# Designing an antibody Fv against the carrier domain of Candida glabrata L-2-aminoadipate reductase large subunit

Target sequence: SEFNQQEREIRDLWLECLPTKPTSISPEDSFFDLGGHSILATKMIFTVKKQLNVELPLGTIFKYPTIKAFAAEVSRLK

Starting Fv, numbered sequentially along each chain: VH: QVQLQQSGPDVVRPGVSVKISCKGSGYIINKNFIHWVKQSHAKSLEWIGVISPELGFIKYNQKFKGKAAITVDKSSSTAYLELARLTSEDSAIYYCASDSDEPYIAYWGQGTSVTVSS VL: DIVLTQSPATLSVTPGDSVSLSCRASQTVYNFLHWYQQKSHESPRLLIKYASTLESGIPSRFSGSGSGTDFTLSINSVETEDFGMYFCQQGLQLPYTFGAGTKLELK

This is the structural model for those sequences.
Amino acid sequence: SEFNQQEREIRDLWLECLPTKPTSISPEDSFFDLGGHSILATKMIFTVKKQLNVELPLGTIFKYPTIKAFAAEVSRLK
Amino acid sequence: QVQLQQSGPDVVRPGVSVKISCKGSGYIINKNFIHWVKQSHAKSLEWIGVISPELGFIKYNQKFKGKAAITVDKSSSTAYLELARLTSEDSAIYYCASDSDEPYIAYWGQGTSVTVSS
Amino acid sequence: DIVLTQSPATLSVTPGDSVSLSCRASQTVYNFLHWYQQKSHESPRLLIKYASTLESGIPSRFSGSGSGTDFTLSINSVETEDFGMYFCQQGLQLPYTFGAGTKLELK
Repeated sequence: SEFNQQEREIRDLWLECLPTKPTSISPEDSFFDLGGHSILATKMIFTVKKQLNVELPLGTIFKYPTIKAFAAEVSRLK
Repeated sequence: QVQLQQSGPDVVRPGVSVKISCKGSGYIINKNFIHWVKQSHAKSLEWIGVISPELGFIKYNQKFKGKAAITVDKSSSTAYLELARLTSEDSAIYYCASDSDEPYIAYWGQGTSVTVSS
Repeated sequence: DIVLTQSPATLSVTPGDSVSLSCRASQTVYNFLHWYQQKSHESPRLLIKYASTLESGIPSRFSGSGSGTDFTLSINSVETEDFGMYFCQQGLQLPYTFGAGTKLELK
């Protein structure tokens, strides 16, 4: 899979939070299909704020559930 | 061994406030997500909200905004639920509960009965 | 909010019967559906997590199945200590929501 820079940053943050490391991951993979849920989403959003200095509503991951969509929203708010 | 010890039952008049305590280990209170759940006389369970002292995060069920206030005193390892402007609709059993980064609740306090009577 | 609809409301059985309790979600909750037992005058007790994983210490006569929107809790050969209320809970989104419960009672 081809990741742009923002997508690679989001991928790495998600892999840090997810309970199982998938054997492969693409920009189109959904946080929830990868094992994410409410509590992990909360931790992920706070990690994005802390590491990327982008404040996101906690519901963002439900509106933009893939790495690609989520990363695009993070880029839009920079 | 996770144990959450709640304050005893309250019988109160309408219009006043009550504050329920939930004491646990320092690790549990400071590191975990601490939830509050209401169980009315109809046995239905309603999630009130959650606090994570580690993350500085609080989220309320919209139904309980303006009614419930959730706080934590880290030094005493105690979480609190304050209920304001009580009415008979607030009569229920209130549970504190804890998770360890899981989307379910494995650890429940014993419950605190609140009875609002005139 | 995600609505969980449990059925039946009451299930009257004789010990030794096998039963199934239903929980339906108003939208997919993937496998983030959990089951609790509550006996009279007690706090809820976690039985099944992630739709089908038995919590430690829970008897093997309990099992869970389903994903997405349709979930089932099964009890193989009900014992007298199993009577009480059973609730499902979704953990996909905050606020967490619970079903109204199924009462399992002796008949």

All structures and binding outcomes here came from computation rather than measurement.

## Mutant 1

Relative to the running best, initially the starting Fv, VH L55Y + VH F57Y + VL L94V greatly weakened the predicted association. In CDR-H2, Leu55 had grazed the target and Phe57 had lain against target Thr42, Phe46 and Leu58; VL Leu94 had met target Ser38. The mutant could not be placed reliably. Hydroxyl groups may have suited this largely nonpolar patch poorly.

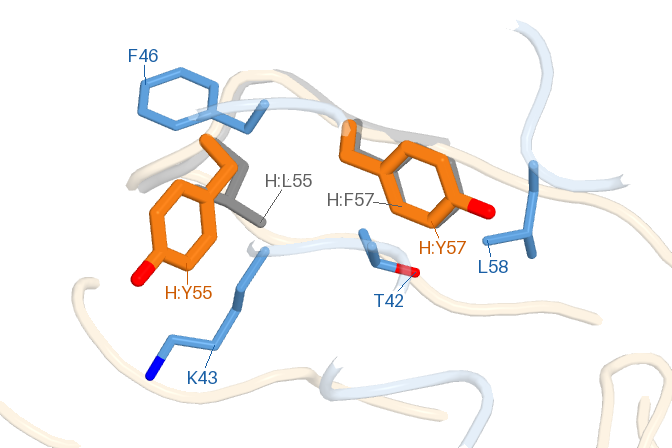
VH F57Y and L55Y near target Thr42, Lys43, Phe46 and Leu58, with old side chains gray, new ones orange and target residues blue. These views use one predicted model apiece and draw its polar contacts as dashes; the description keeps to bonds found in a majority of the models.

## Mutant 2

With VL L92K + VL L94G, predicted binding came out far weaker than for the running best. In CDR-L3, Leu92 had touched target Phe32 and formed a backbone hydrogen bond with target Ser38. No dependable complex emerged, perhaps because lysine brought charge beside an aromatic ring while glycine removed the side chain resting on Ser38.

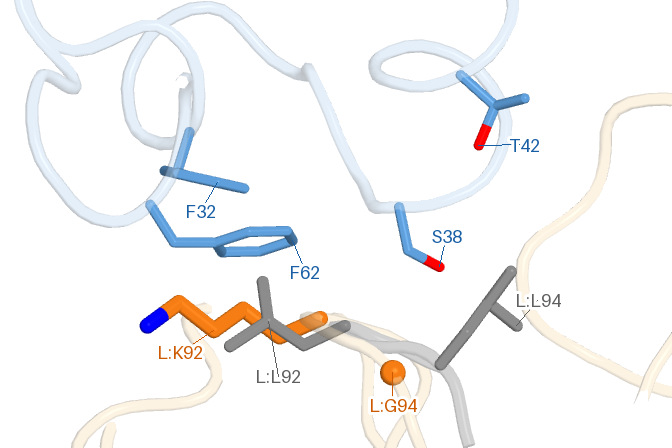
VL L92K and L94G near target Phe32, Ser38, Thr42 and Phe62.

## Mutant 3

VH F33Y + VH F57M was a loss for predicted binding. Phe33, in CDR-H1, had rested on target Ile39 and Thr42. One swap added a hydroxyl there, and the other replaced a flat ring with a flexible chain. The binding geometry became uncertain, obscuring each swap's part.

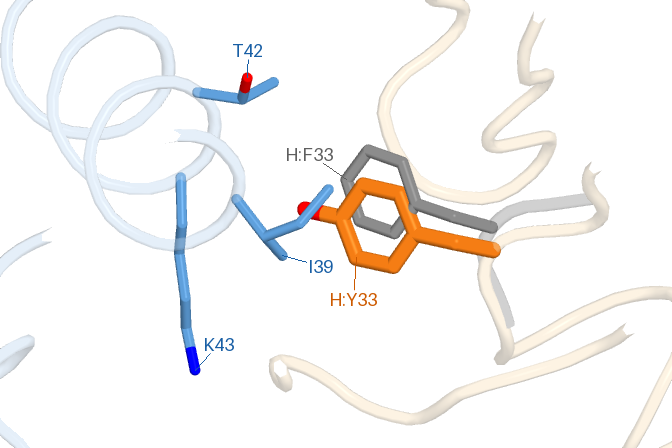
VH F33Y near target Ile39, Thr42 and Lys43.

## Mutant 4

VH F33W + VH L55Y + VL Y30F rendered the binder much less potent at binding in the model. VL Tyr30, in CDR-L1, had lain against target Phe32. The new contacts were unresolved, but the two enlarged VH side chains may have crowded the helix bearing target Thr42.

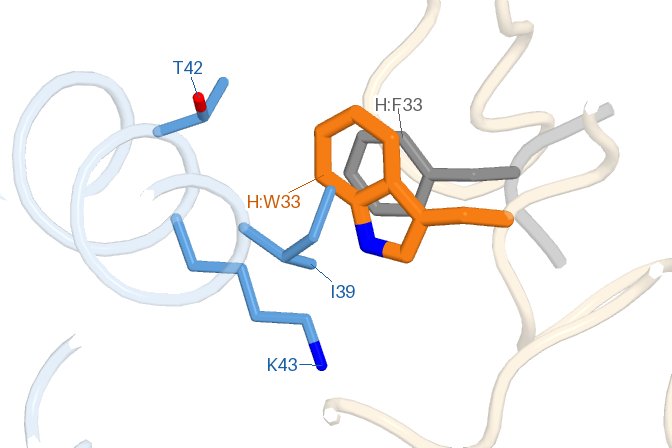
VH F33W near target Ile39, Thr42 and Lys43.

## Mutant 5

In the VH D101Q + VH P103Q mutant, predicted recognition was far poorer than in the running best. In CDR-H3, Asp101 had formed a salt bridge with target Lys43, and Pro103 had touched target His37. No trustworthy arrangement was found. Proline restricts the backbone, so its removal may have loosened the loop.

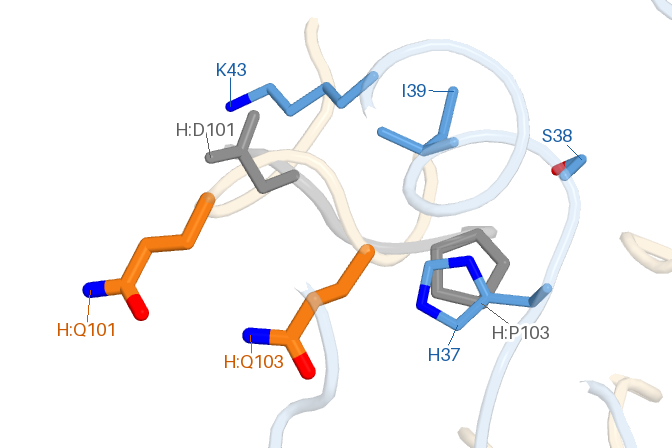
VH P103Q and D101Q, overlaid on the earlier design's pose, near target His37, Ser38, Ile39 and Lys43.

## Mutant 6

Relative to the running best, VH F33H + VH P103H sharply weakened the computed association. The mutant had no well-defined position on the target. Histidine plausibly offered target Ile39 a poorer hydrophobic partner than phenylalanine, and the proline beside target His37 was again missing.

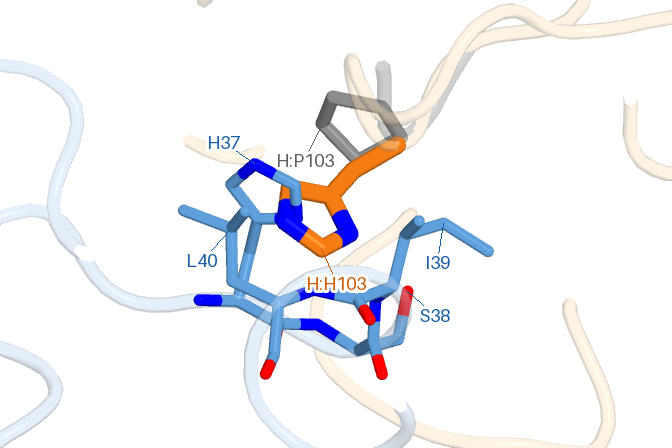
VH P103H, overlaid on the earlier design's pose, near target His37, Ser38, Ile39 and Leu40.

## Mutant 7

With VH F33Y + VL L92M, predicted binding came out stronger, and this mutant became the running best. Tyr33 stayed on target Ile39 and hydrogen-bonded to target Thr42. Met92 kept leucine's contacts and also reached target Phe62, as suits a flexible, sulfur-containing chain among aromatic rings. VH Phe57 lost target Phe46 and Leu58. Either swap could have supplied the gain, but the result cast suspicion on F57M in mutant 3.

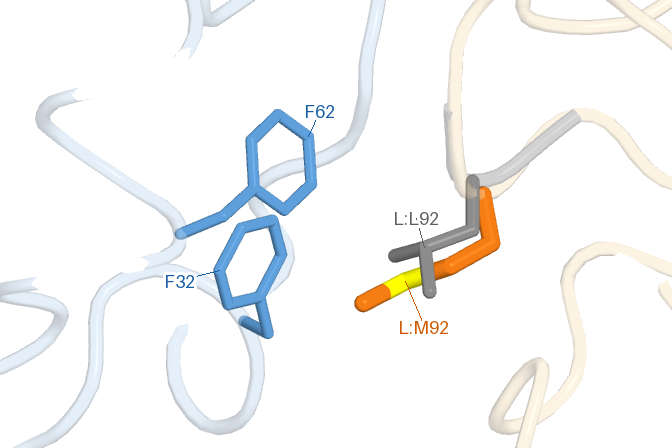
VL L92M near target Phe32 and Phe62.

## Mutant 8

VH E102S + VL Y96R was a heavy loss for predicted binding. VH Glu102 had only brushed target His37 and Ile39, whereas VL Tyr96 had pressed against Ile39. The complex was left ill-defined, possibly because arginine put a charge against that hydrophobic side chain.

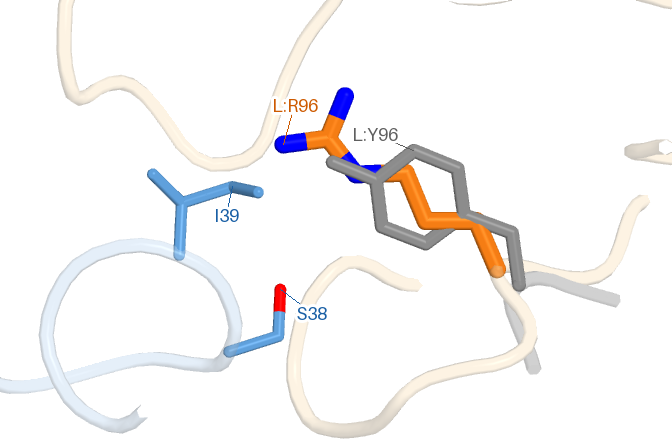
VL Y96R near target Ser38 and Ile39.

## Mutant 9

VH D101W + VL G91I made the binder far less potent at binding, as modelled. Tryptophan removed the charge facing target Lys43, and isoleucine added bulk where the Gly91 backbone had hydrogen-bonded to target Ser38. No reliable placement resulted; that close backbone approach may have left little room for a side chain.

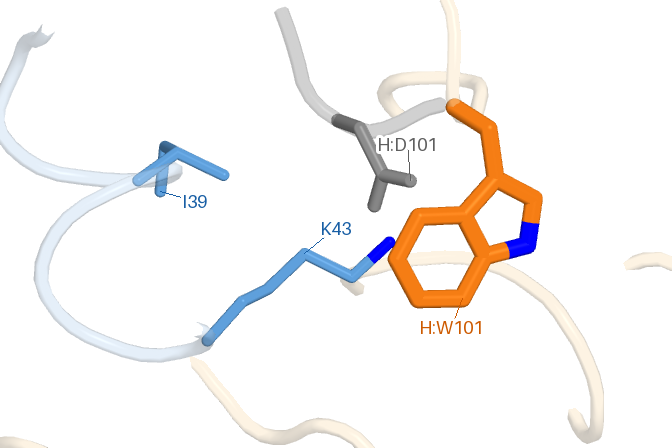
VH D101W, overlaid on the earlier design's pose, near target Ile39 and Lys43.

## Mutant 10

In the VH D101W + VL F32N + VL G91I mutant, computed recognition was much poorer than in the running best. VL Phe32 had covered the target loop of Gly35, Gly36 and His37, a surface suited to a flat ring. The geometry was again unresolved, and since the other two swaps had already fared badly together, asparagine's effect remained unknown.

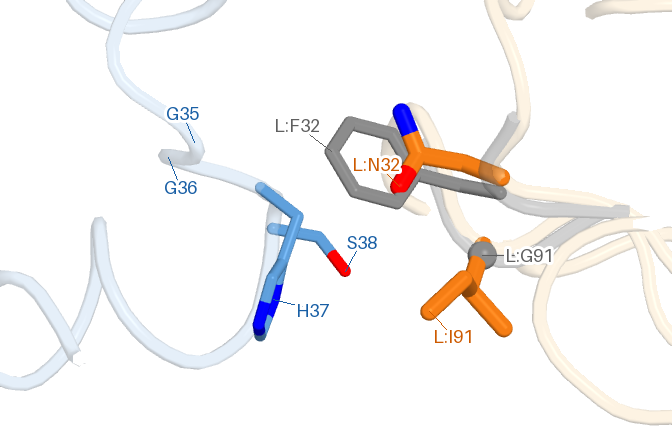
VL F32N and G91I, overlaid on the earlier design's pose, near target Gly35, Gly36, His37 and Ser38.

## Mutant 11

Relative to the running best, VL Y30G + VL F32L weakened the predicted association. Gly30 let go of target Phe32, and Leu32 retained only His37 of the target loop. The hydrogen bonds from VH Tyr33 and VL Met92 also disappeared. VH Asp101 shifted toward target His37 and Leu40, and VH Phe57 regained target Phe46, apparently without compensating for the lost rings.

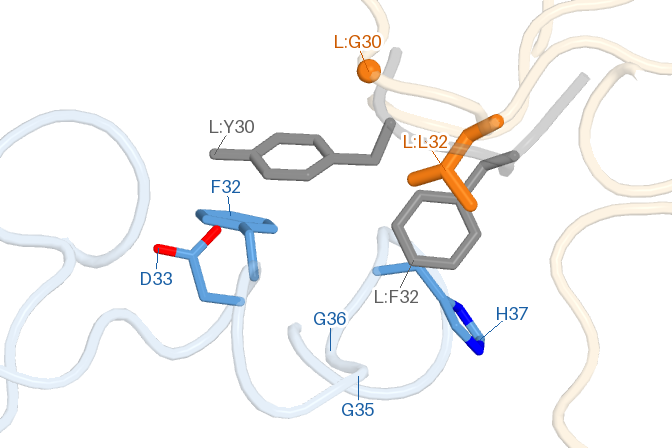
VL F32L and Y30G near target Phe32, Asp33, Gly35, Gly36 and His37.

## Mutant 12

With VH L55M + VH E102N + VL L94F, modelled binding came out stronger, giving a new running best. Met55 added target Thr42 to leucine's contacts with Lys43 and Phe46. Phe94 extended beyond target Ser38 to Ile39 and Leu58, while Asn102 remained peripheral. VL Tyr96 gained a hydrogen bond to Ser38, and VH Tyr33 lost its bond to Thr42. Broader nonpolar coverage was a plausible cause, though no swap was isolated.

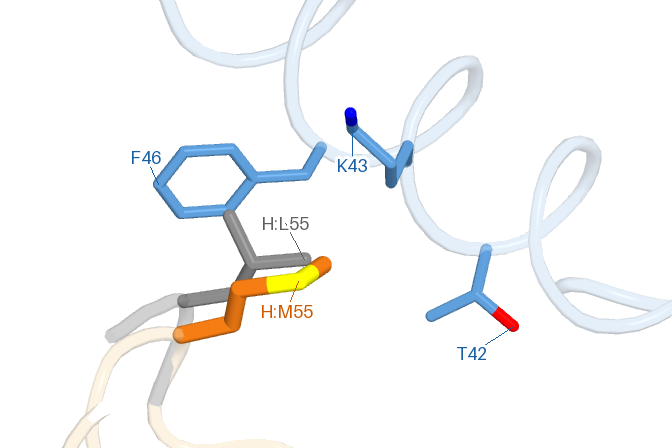
VH L55M near target Thr42, Lys43 and Phe46.

## Mutant 13

VL Y30F + VL G91T was a large loss for predicted binding. Phe30 still touched target Phe32, and Thr91 kept the backbone bond to target Ser38. However, VL Phe32 lost target Gly35, and VL Phe94 lost target Ile39. Threonine may have nudged the loops aside, but these modest changes did not explain so large a drop.

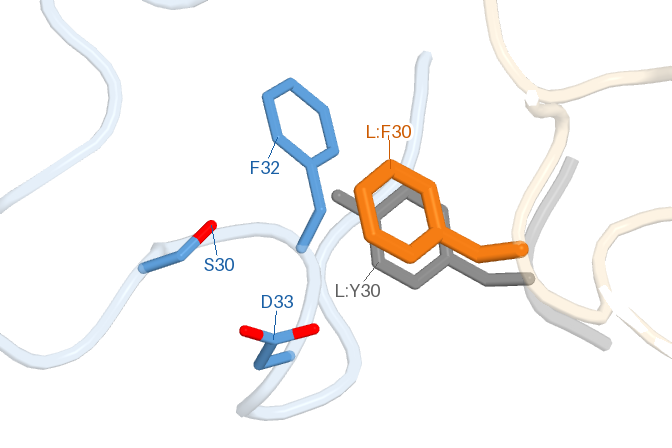
VL Y30F near target Ser30, Phe32 and Asp33.

## Mutant 14

VH D101Y + VL Y30L + VL F32H left the binder much less potent in predicted binding. Asp101 had been contacting target Leu40 and Lys43, and the mutant's contacts could not be established. As in mutant 11, both CDR-L1 rings had been replaced, perhaps weakening the hold on target Phe32 and the glycine loop.

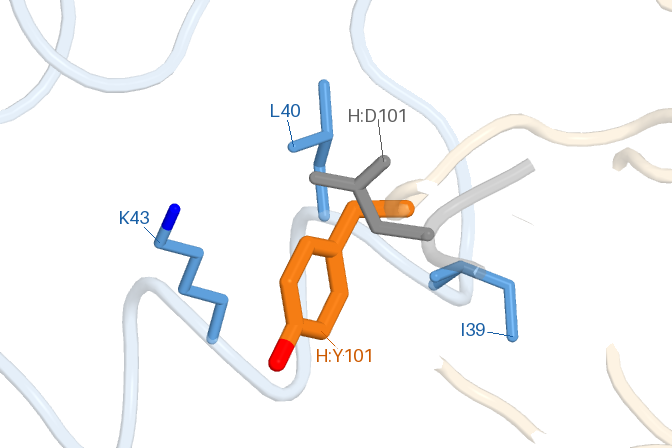
VH D101Y near target Ile39, Leu40 and Lys43.

## Mutant 15

In the VH S52Q + VH D101W mutant, predicted recognition was improved, and it became the running best. Position 52 made no lasting target contact before or after. Trp101 gave up the salt bridge and target Leu40 but lay against target Lys43, whose long side chain can suit an indole ring. VH Tyr33 recovered its hydrogen bond to target Thr42, which VL Phe94 now also touched; VH Met55 lost Lys43, and VL Tyr96 lost its bond to target Ser38. The salt bridge was thus dispensable here, pointing to G91I as the likelier problem in mutant 9.

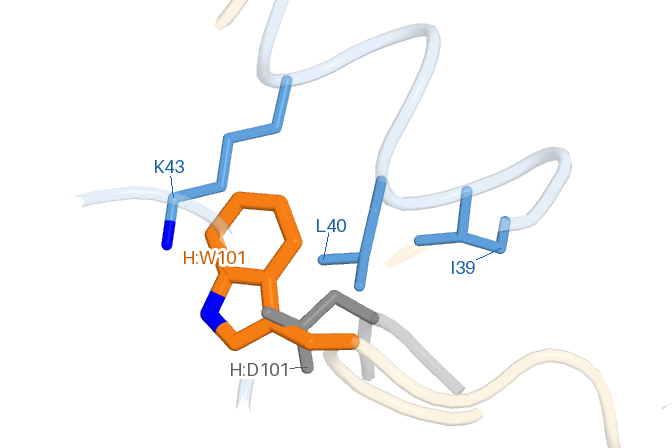
VH D101W near target Ile39, Leu40 and Lys43.

## Mutant 16

Relative to the running best, VH M55K + VL F94L severely weakened the predicted association. Met55 had rested on target Thr42 and Phe46, and Phe94 had spanned target Ser38, Ile39, Thr42 and Leu58. No convincing complex formed. Lysine may have been unwelcome near target Lys43 and Phe46, while leucine had reached only Ser38 in earlier designs.

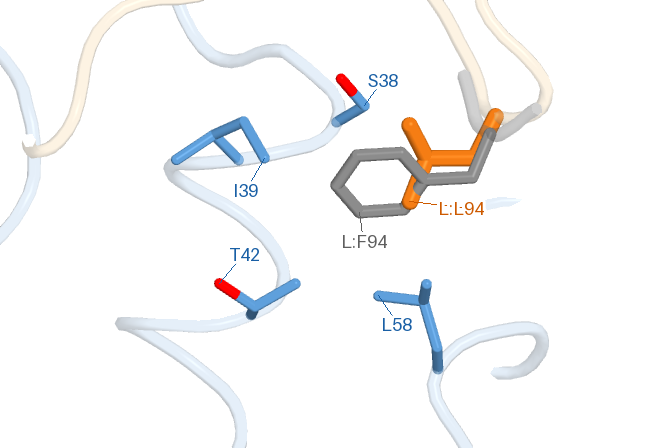
VL F94L near target Ser38, Ile39, Thr42 and Leu58.

## Mutant 17

With VH Y33A + VL G91L, computed binding came out far weaker than for the running best. Alanine removed the ring that had met target Ile39 and Thr42, and leucine added bulk beside target Ser38. The placement was unreliable, and either a cavity or crowding could have been responsible.

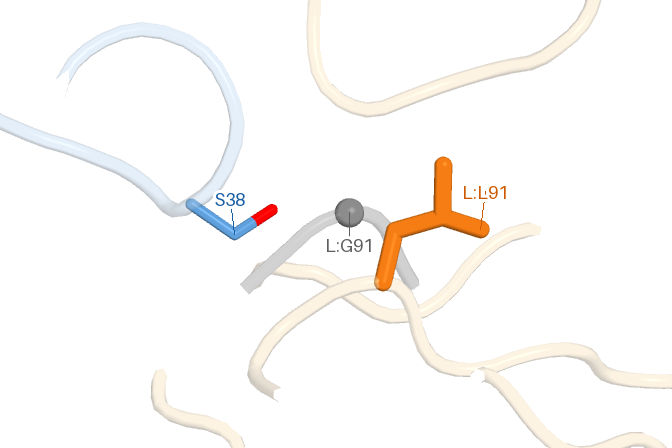
VL G91L near target Ser38.

## What the predictions favored

Mutant 15 was the best overall, with a confidently modelled interface and far stronger predicted binding than the starting Fv. It carried VH F33Y + S52Q + L55M + D101W + E102N and VL L92M + L94F.

Final Fv: VH: QVQLQQSGPDVVRPGVSVKISCKGSGYIINKNYIHWVKQSHAKSLEWIGVIQPEMGFIKYNQKFKGKAAITVDKSSSTAYLELARLTSEDSAIYYCASDSWNPYIAYWGQGTSVTVSS VL: DIVLTQSPATLSVTPGDSVSLSCRASQTVYNFLHWYQQKSHESPRLLIKYASTLESGIPSRFSGSGSGTDFTLSINSVETEDFGMYFCQQGMQFPYTFGAGTKLELK

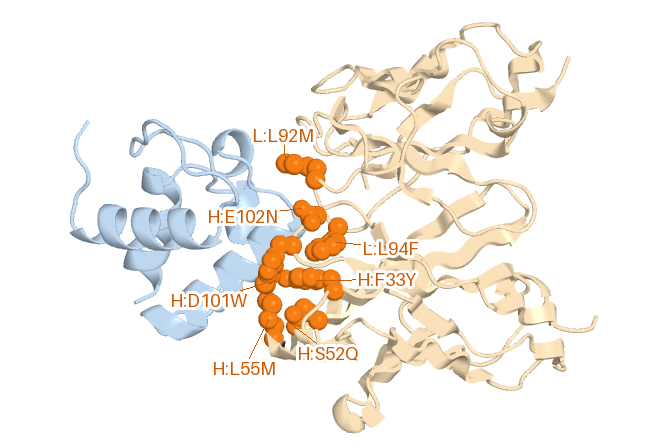
The final complex, with the target pale blue, the binder pale orange and side chains differing from the start as orange spheres.

The predictions favored aromatic and methionine side chains around backbone hydrogen bonds to target Ser38. In VL, Gly91 and Met92 made those bonds, with Met92 also meeting target Phe32 and Phe62, and Gln93 touching Phe62. Tyr30 covered target Phe32, VL Phe32 covered the glycine loop, and Phe94 spanned target Ser38, Ile39, Thr42 and Leu58.

In VH, the preferred set was tyrosine at 33 for target Ile39 and Thr42, methionine at 55 for Thr42 and Phe46, phenylalanine at 57 for Thr42, tryptophan at 101 for Lys43, and proline at 103 for His37.

The predictions disfavored mutants that enlarged VL Gly91, replaced the CDR-L1 rings, VH Phe57 or VH Pro103, or placed positive charge at VH 55, VL 92 or VL 96. Because swaps always came in combination, each preference remained an inference.